The target is the WGR domain-containing protein from the Rhizobium/Agrobacterium group.

Target sequence: MLQEIPLTWKPIRNRSYAGMLGEHQLAYVLQHDGQRAWKWMVSGCNGTTRYDFQSADTLDEAKAAVQASVDRWFRQAGLLDGDMPF

Starting minibinder: SVEEELEKLERSRREIVNWLERMRKKILREGKDEELAMKKVRPIDDIMRVIARSSERKRKRILEAQ

A model of the two together, with the target as the first chain:
Amino acid sequence: MLQEIPLTWKPIRNRSYAGMLGEHQLAYVLQHDGQRAWKWMVSGCNGTTRYDFQSADTLDEAKAAVQASVDRWFRQAGLLDGDMPF
Amino acid sequence: SVEEELEKLERSRREIVNWLERMRKKILREGKDEELAMKKVRPIDDIMRVIARSSERKRKRILEAQ
């Protein structure tokens, strides 16, 4: 069973990346022109179709936040090895 | 080729969906409380919806590139 979801990162445009599961985008990170913060989101994890971006200080932190959010989402679905840690 | 890209996309979709469906069936089969089991499968259904939307967008992009 999986310990974490095997996301890969694909550049889309300058300063933007798609978080991929296989050939499918689950997440998105970007830095708007003139902004230092990176925005990140995970598609549809709360049942909404709206863009609910969160902020991170760096690209690596945005990717890590996406990874943690996706892992939490799949763990709630029972798809990772072991129970939730709470 | 377009055909190769579409086949790769469909194979990836099928693998992920099959995994999700297997887990969905397991939760429903093992659930003694029907209401709780339905709450547990909702995150799986949400993930399936996201995969379906991602697959359709990528399919469209692949076809538009030819």

All structures, and all verdicts on whether a swap helps, harms or preserves binding, are computed rather than measured.

Step 1 makes the swaps K8→H/D46→F in the starting binder, our initial reference, and the result is far inferior by the score. In the reference, K8 on binder helix 1 rests against target E23, and D46 on helix 2 against target W73. The variant cannot be placed reliably on the target, so its contacts are unknown and neither swap can be singled out.

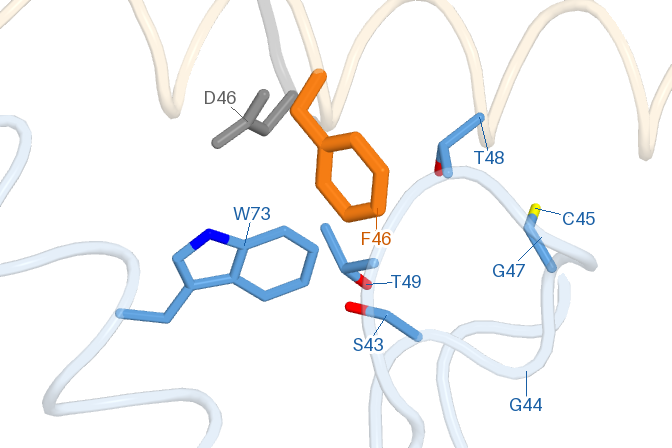
D46→F near target S43, G44 and W73, with the old side chain gray, the new one orange and target residues blue. Dashes in these pictures mark polar contacts in a single prediction; only those that persist from model to model count as bonds in the text.

Step 2, K8→M/I47→A, is strongly disfavored by the calculation. Binder I47, on helix 2, lies against the aromatic rings of target W73 and F74. Alanine would cover much less of that greasy surface, a plausible cost, but K8 changes too and no dependable model of the complex emerges.

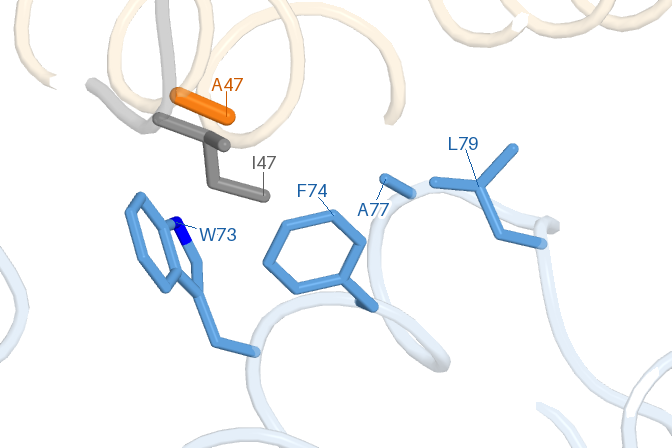
I47→A beside target W73, F74, A77 and L79.

Step 3 tries V50→P, and the modelled interaction gets weaker. This helix 2 valine touches target S43, G44 and W73, whereas proline keeps only S43. Binder I44 also loses target A77, and gains elsewhere, including a salt bridge from binder K8 to target E23, do not compensate. Proline lacks the backbone NH that helices use for hydrogen bonding, so distortion may add to the lost packing.

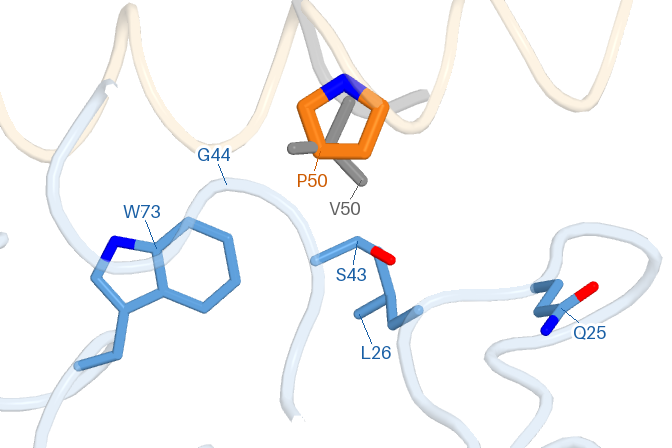
V50→P with target S43, G44 and W73.

Step 4, L9→H/I47→Y, is predicted to weaken binding greatly. Binder L9, on helix 1, only grazes target E23 and H24, while I47 sits on target W73 and F74. Tyrosine may be too bulky there, though without a trustworthy placement that remains a guess, and the histidine could equally be responsible.

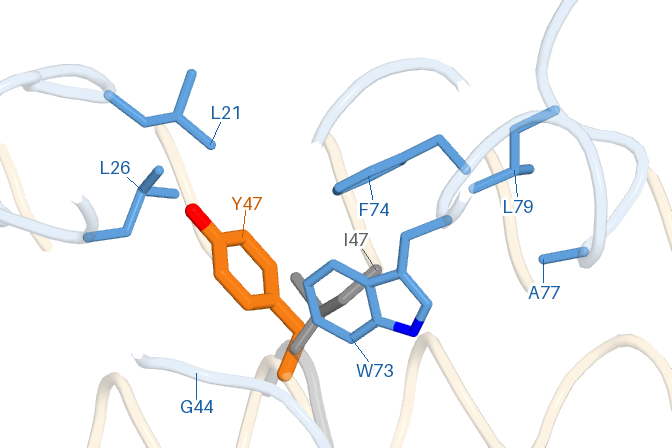
I47→Y among target L21, W73, F74 and L79.

Step 5 makes the single swap I51→L, which is far inferior by the score. The binder's isoleucine leans on target H24 from helix 2, and the variant finds no convincing way to dock. Leucine has the same size but branches farther from the backbone, suggesting that shape matters here as well as hydrophobicity.

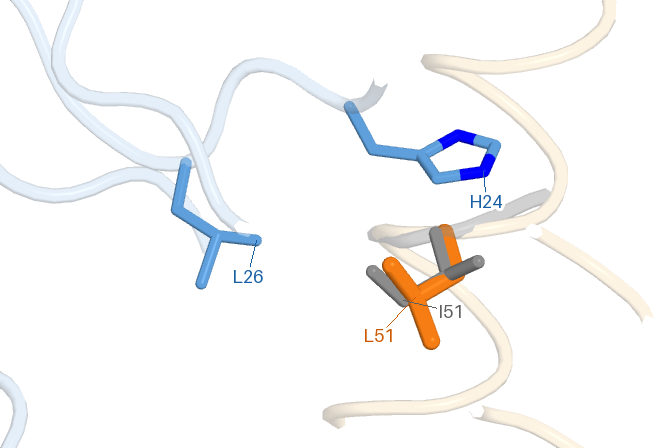
I51→L next to target H24 and L26.

In step 6, S54→P, the modelled interaction gets much weaker. Binder S54, on helix 2, touches target H24 and hydrogen-bonds to the backbone of target Q25. Proline has no hydroxyl and tends to bend helices, either of which could explain why the variant has no reliable position on the target.

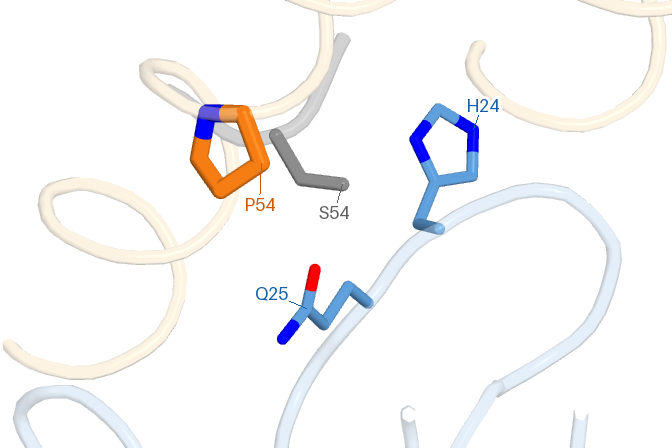
S54→P, overlaid on the reference's pose, by target H24 and Q25.

Step 7 introduces L9→R, and the calculation disfavors it heavily. The binder's leucine hardly reaches target E23 and H24, and the new complex is too uncertain to read, so contacts do not explain a loss this large.

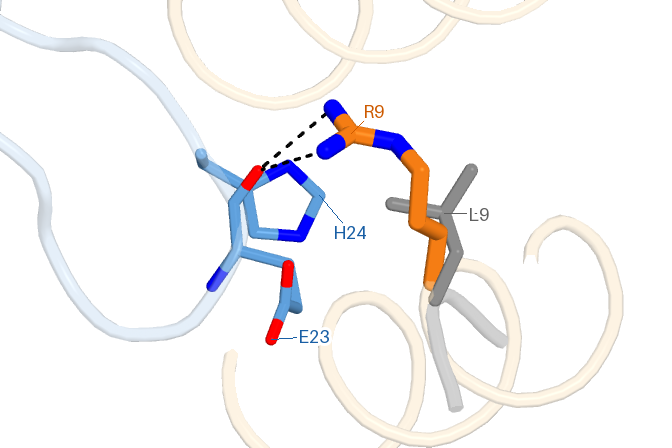
L9→R near target E23 and H24.

Step 8, I44→M/S54→N, is predicted to weaken binding sharply. On helix 2, binder I44 meets target A77, and S54 fits against target H24 and the Q25 backbone. Asparagine can still form hydrogen bonds but needs more room, and methionine is longer and more flexible than isoleucine. With no credible arrangement to inspect, either may be at fault.

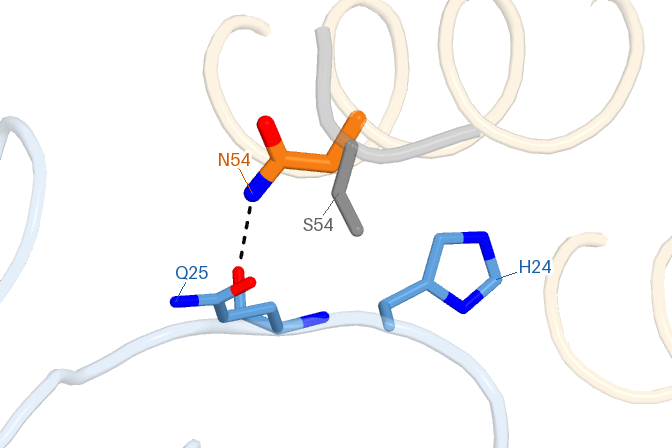
S54→N facing target H24 and Q25.

Step 9 pairs V50→K/R57→V and is far inferior by the score, leaving the starting design as the reference. Binder R57, on helix 2, merely brushes target Q25, whereas V50 nestles against target S43, G44 and W73. A charge might be costly in that spot, but the variant's placement is unresolved and the swaps cannot be separated.

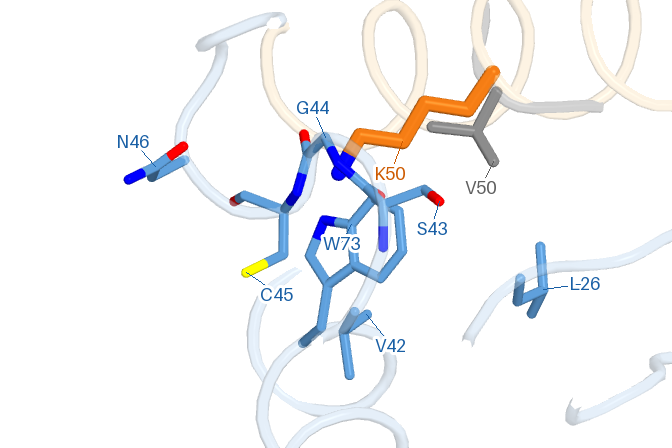
V50→K, overlaid on the reference's pose, near target L26, S43, G44 and W73.

Step 10 pairs S12→D/M23→K and is far superior by the score, so both helix 1 swaps enter the new reference. Like the serine, binder D12 touches target E23 and hydrogen-bonds to its backbone, but it also reaches target G22 and H24 and hydrogen-bonds to the histidine. Binder K23 keeps methionine's contact with target L79 and adds salt bridges to target D81 and D83.

Lysine seems suited to this loop because its hydrocarbon stem can lie on the leucine while its charged tip meets the acids. Elsewhere, binder K8 and R22 gain salt bridges to target E23 and D83 respectively, binder E15 meets target P85, and binder I44 leaves target A77. Neither swap is tested alone, so the credit belongs to the pair.

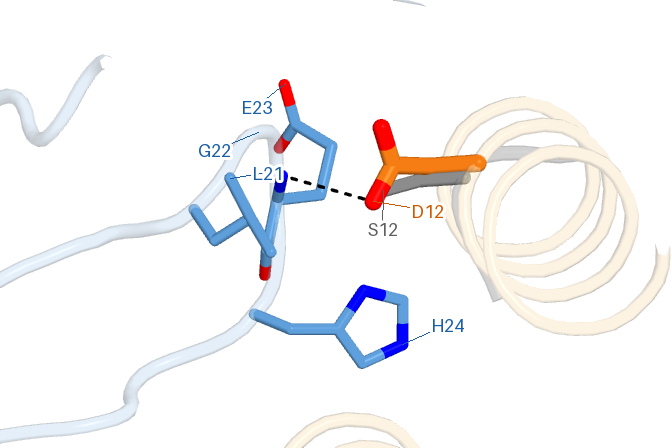
S12→D alongside target L21, G22, E23 and H24.

With step 11, I47→F/V50→M, the modelled interaction gets much weaker. Binder F47 still touches target W73 and F74, but M50 lies against target L26 instead of valine's former partners. On the other helix, binder R13 loses its packing with target H24, and K23 with target D83, although I16 gains target F86. The larger side chains may be shifting how the whole binder sits.

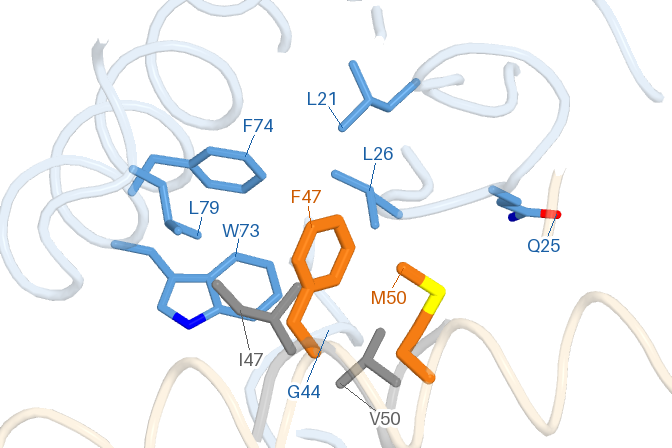
I47→F/V50→M amid target L26, G44, W73 and F74.

Step 12, R57→S/K58→A, is disfavored by the calculation. Binder K58, on helix 2, forms a salt bridge with target E23 and a hydrogen bond to its backbone, while R57 contributes little contact. Neither replacement holds on to the target, and removing the positive charge near target K10 apparently does not make up the difference. Farther away, binder W19 loses its links to target D83 and F86, and R22 its bridge to D83.

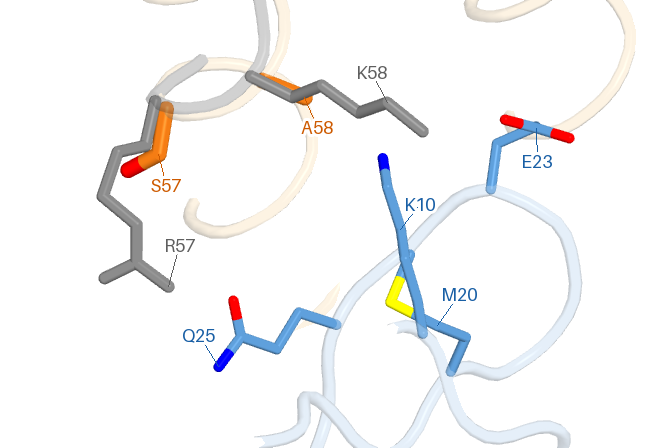
R57→S/K58→A with target K10, M20, E23 and Q25.

Step 13 makes P43→L, which is predicted to strengthen binding and is carried into the reference. Just before the swap, this helix 2 proline touches only target A77, whereas leucine spans target W73, Q76 and A77. Binder K40 also settles against target A77 and G78. The gain probably reflects fuller coverage of the target helix, perhaps helped by leucine's greater preference for helical structure.

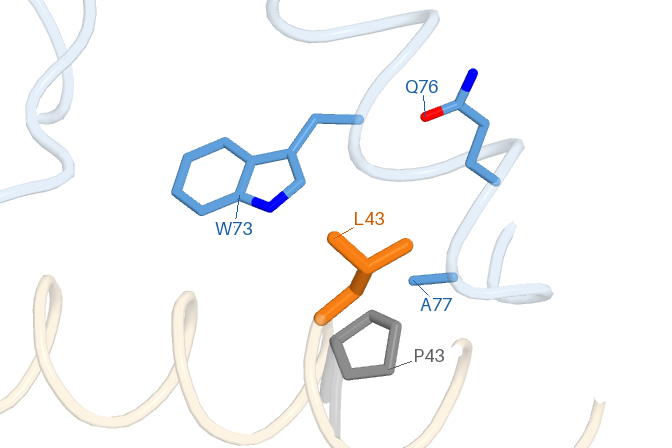
P43→L against target W73, Q76 and A77.

Step 14, K8→N/K58→H, leaves predicted binding about the same, and the reference stays. Both binder lysines give up their salt bridges to target E23. N8 scarcely reaches that residue, but H58 rests on it and keeps the hydrogen bond to its backbone. Read beside step 12, this hints that contact from position 58 matters more than charge.

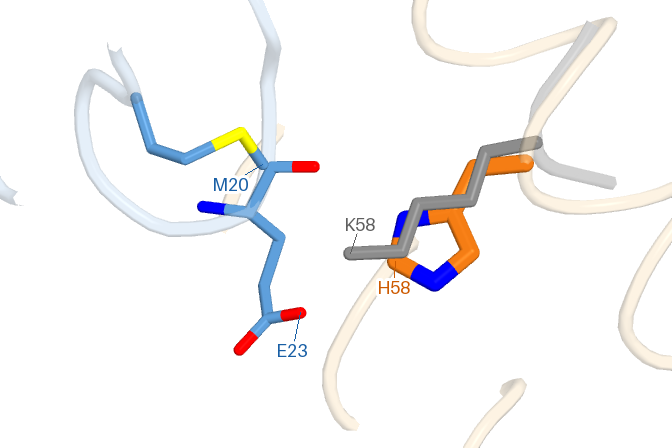
K58→H beside target M20 and E23.

Step 15 tries K26→I, which is roughly level by the score and is not kept. The binder's helix 1 lysine only skims target D81, and isoleucine makes no lasting contact, as fits a position at the edge of the interface.

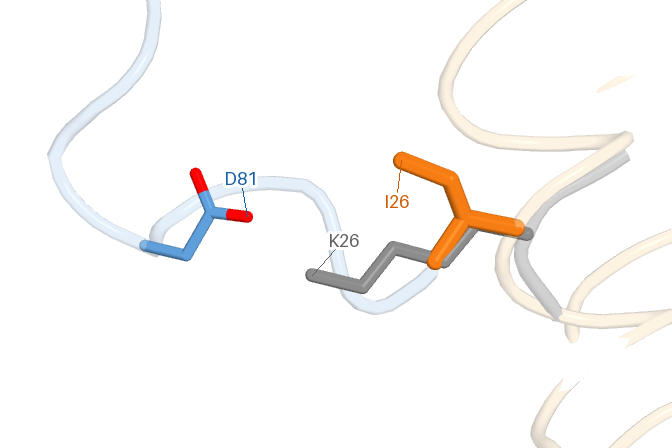
K26→I near target D81.

Step 16, I44→L/V50→S, is strongly disfavored by the calculation. Binder residue 44 touches target L79 both before and after. At position 50, serine trades valine's packing against target S43 and W73 for a hydrogen bond to the S43 backbone, and binder K40 loses target G78. Losing nonpolar contact with the tryptophan is a likely cause, though the swap at 44 may share the blame.

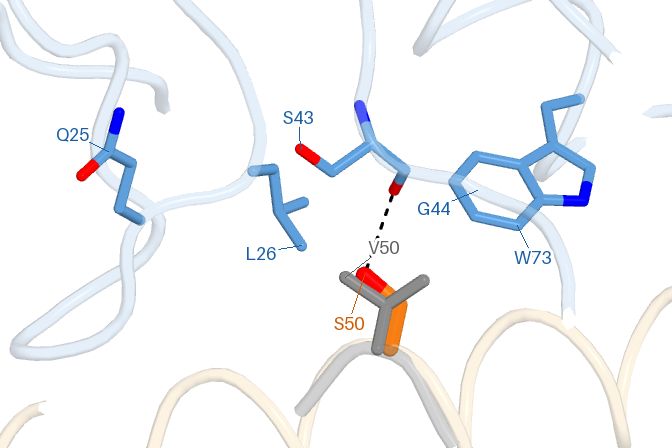
V50→S with target S43, G44 and W73.

Step 17, E15→I/R22→H, leaves the modelled interaction essentially unchanged, and neither helix 1 swap is adopted. Binder I15 touches target P85 as the glutamate does. Binder R22 has only a glancing contact with target D83 in the current reference, as does its replacement, so there seems little to lose.

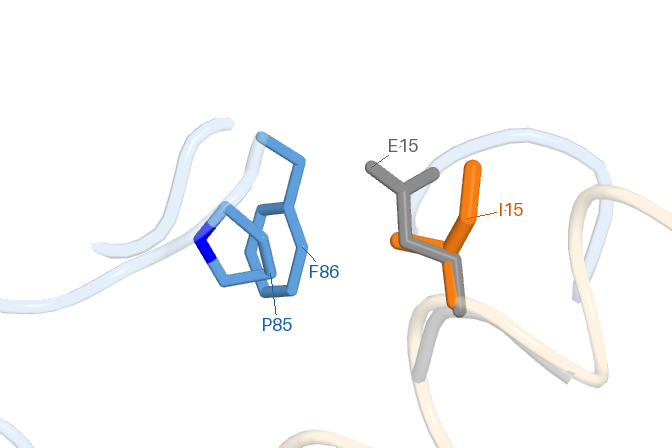
E15→I next to target P85 and F86.

The best design overall comes from step 13 and carries S12→D/M23→K/P43→L. It is far superior to the start by the score, and its interface is predicted with confidence.

Final sequence: SVEEELEKLERDRREIVNWLERKRKKILREGKDEELAMKKVRLIDDIMRVIARSSERKRKRILEAQ

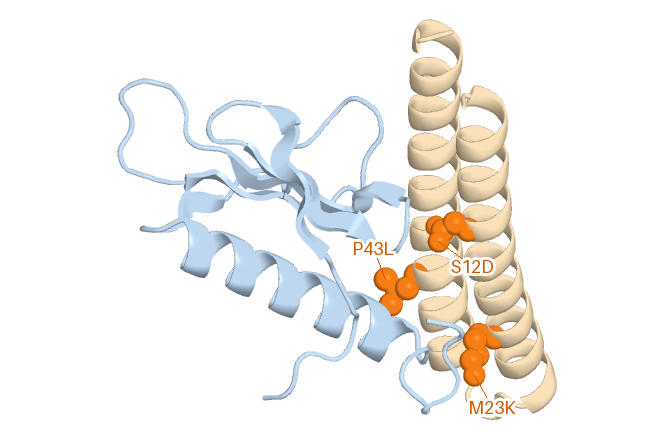
The final complex, with the target pale blue, the binder pale orange and the side chains from S12→D/M23→K/P43→L as orange spheres.

The predictions favor a binder with a closely fitted hydrophobic center and polar anchors on either side. In the center, binder W19, L20, L43, I44, I47 and V50 cover target W73, F74, A77 and L79, with leucine preferred to proline at 43. On one side, an aspartate at binder 12 hydrogen-bonds to target E23 and H24, supported by binder L9, I51, a small polar S54 and a hydrogen-bonding residue at 58. On the other, a lysine at binder 23, favored together with that aspartate, pairs with target D81 and D83.

Binder positions 15, 22 and 26 tolerate the swaps tried. The calculation argues against proline at 50 or 54, arginine at 9 and even leucine at 51. On the less direct evidence of paired swaps, it also discourages shrinking I47 or making it aromatic, giving position 50 a long or polar side chain, and trimming 57 and 58 together.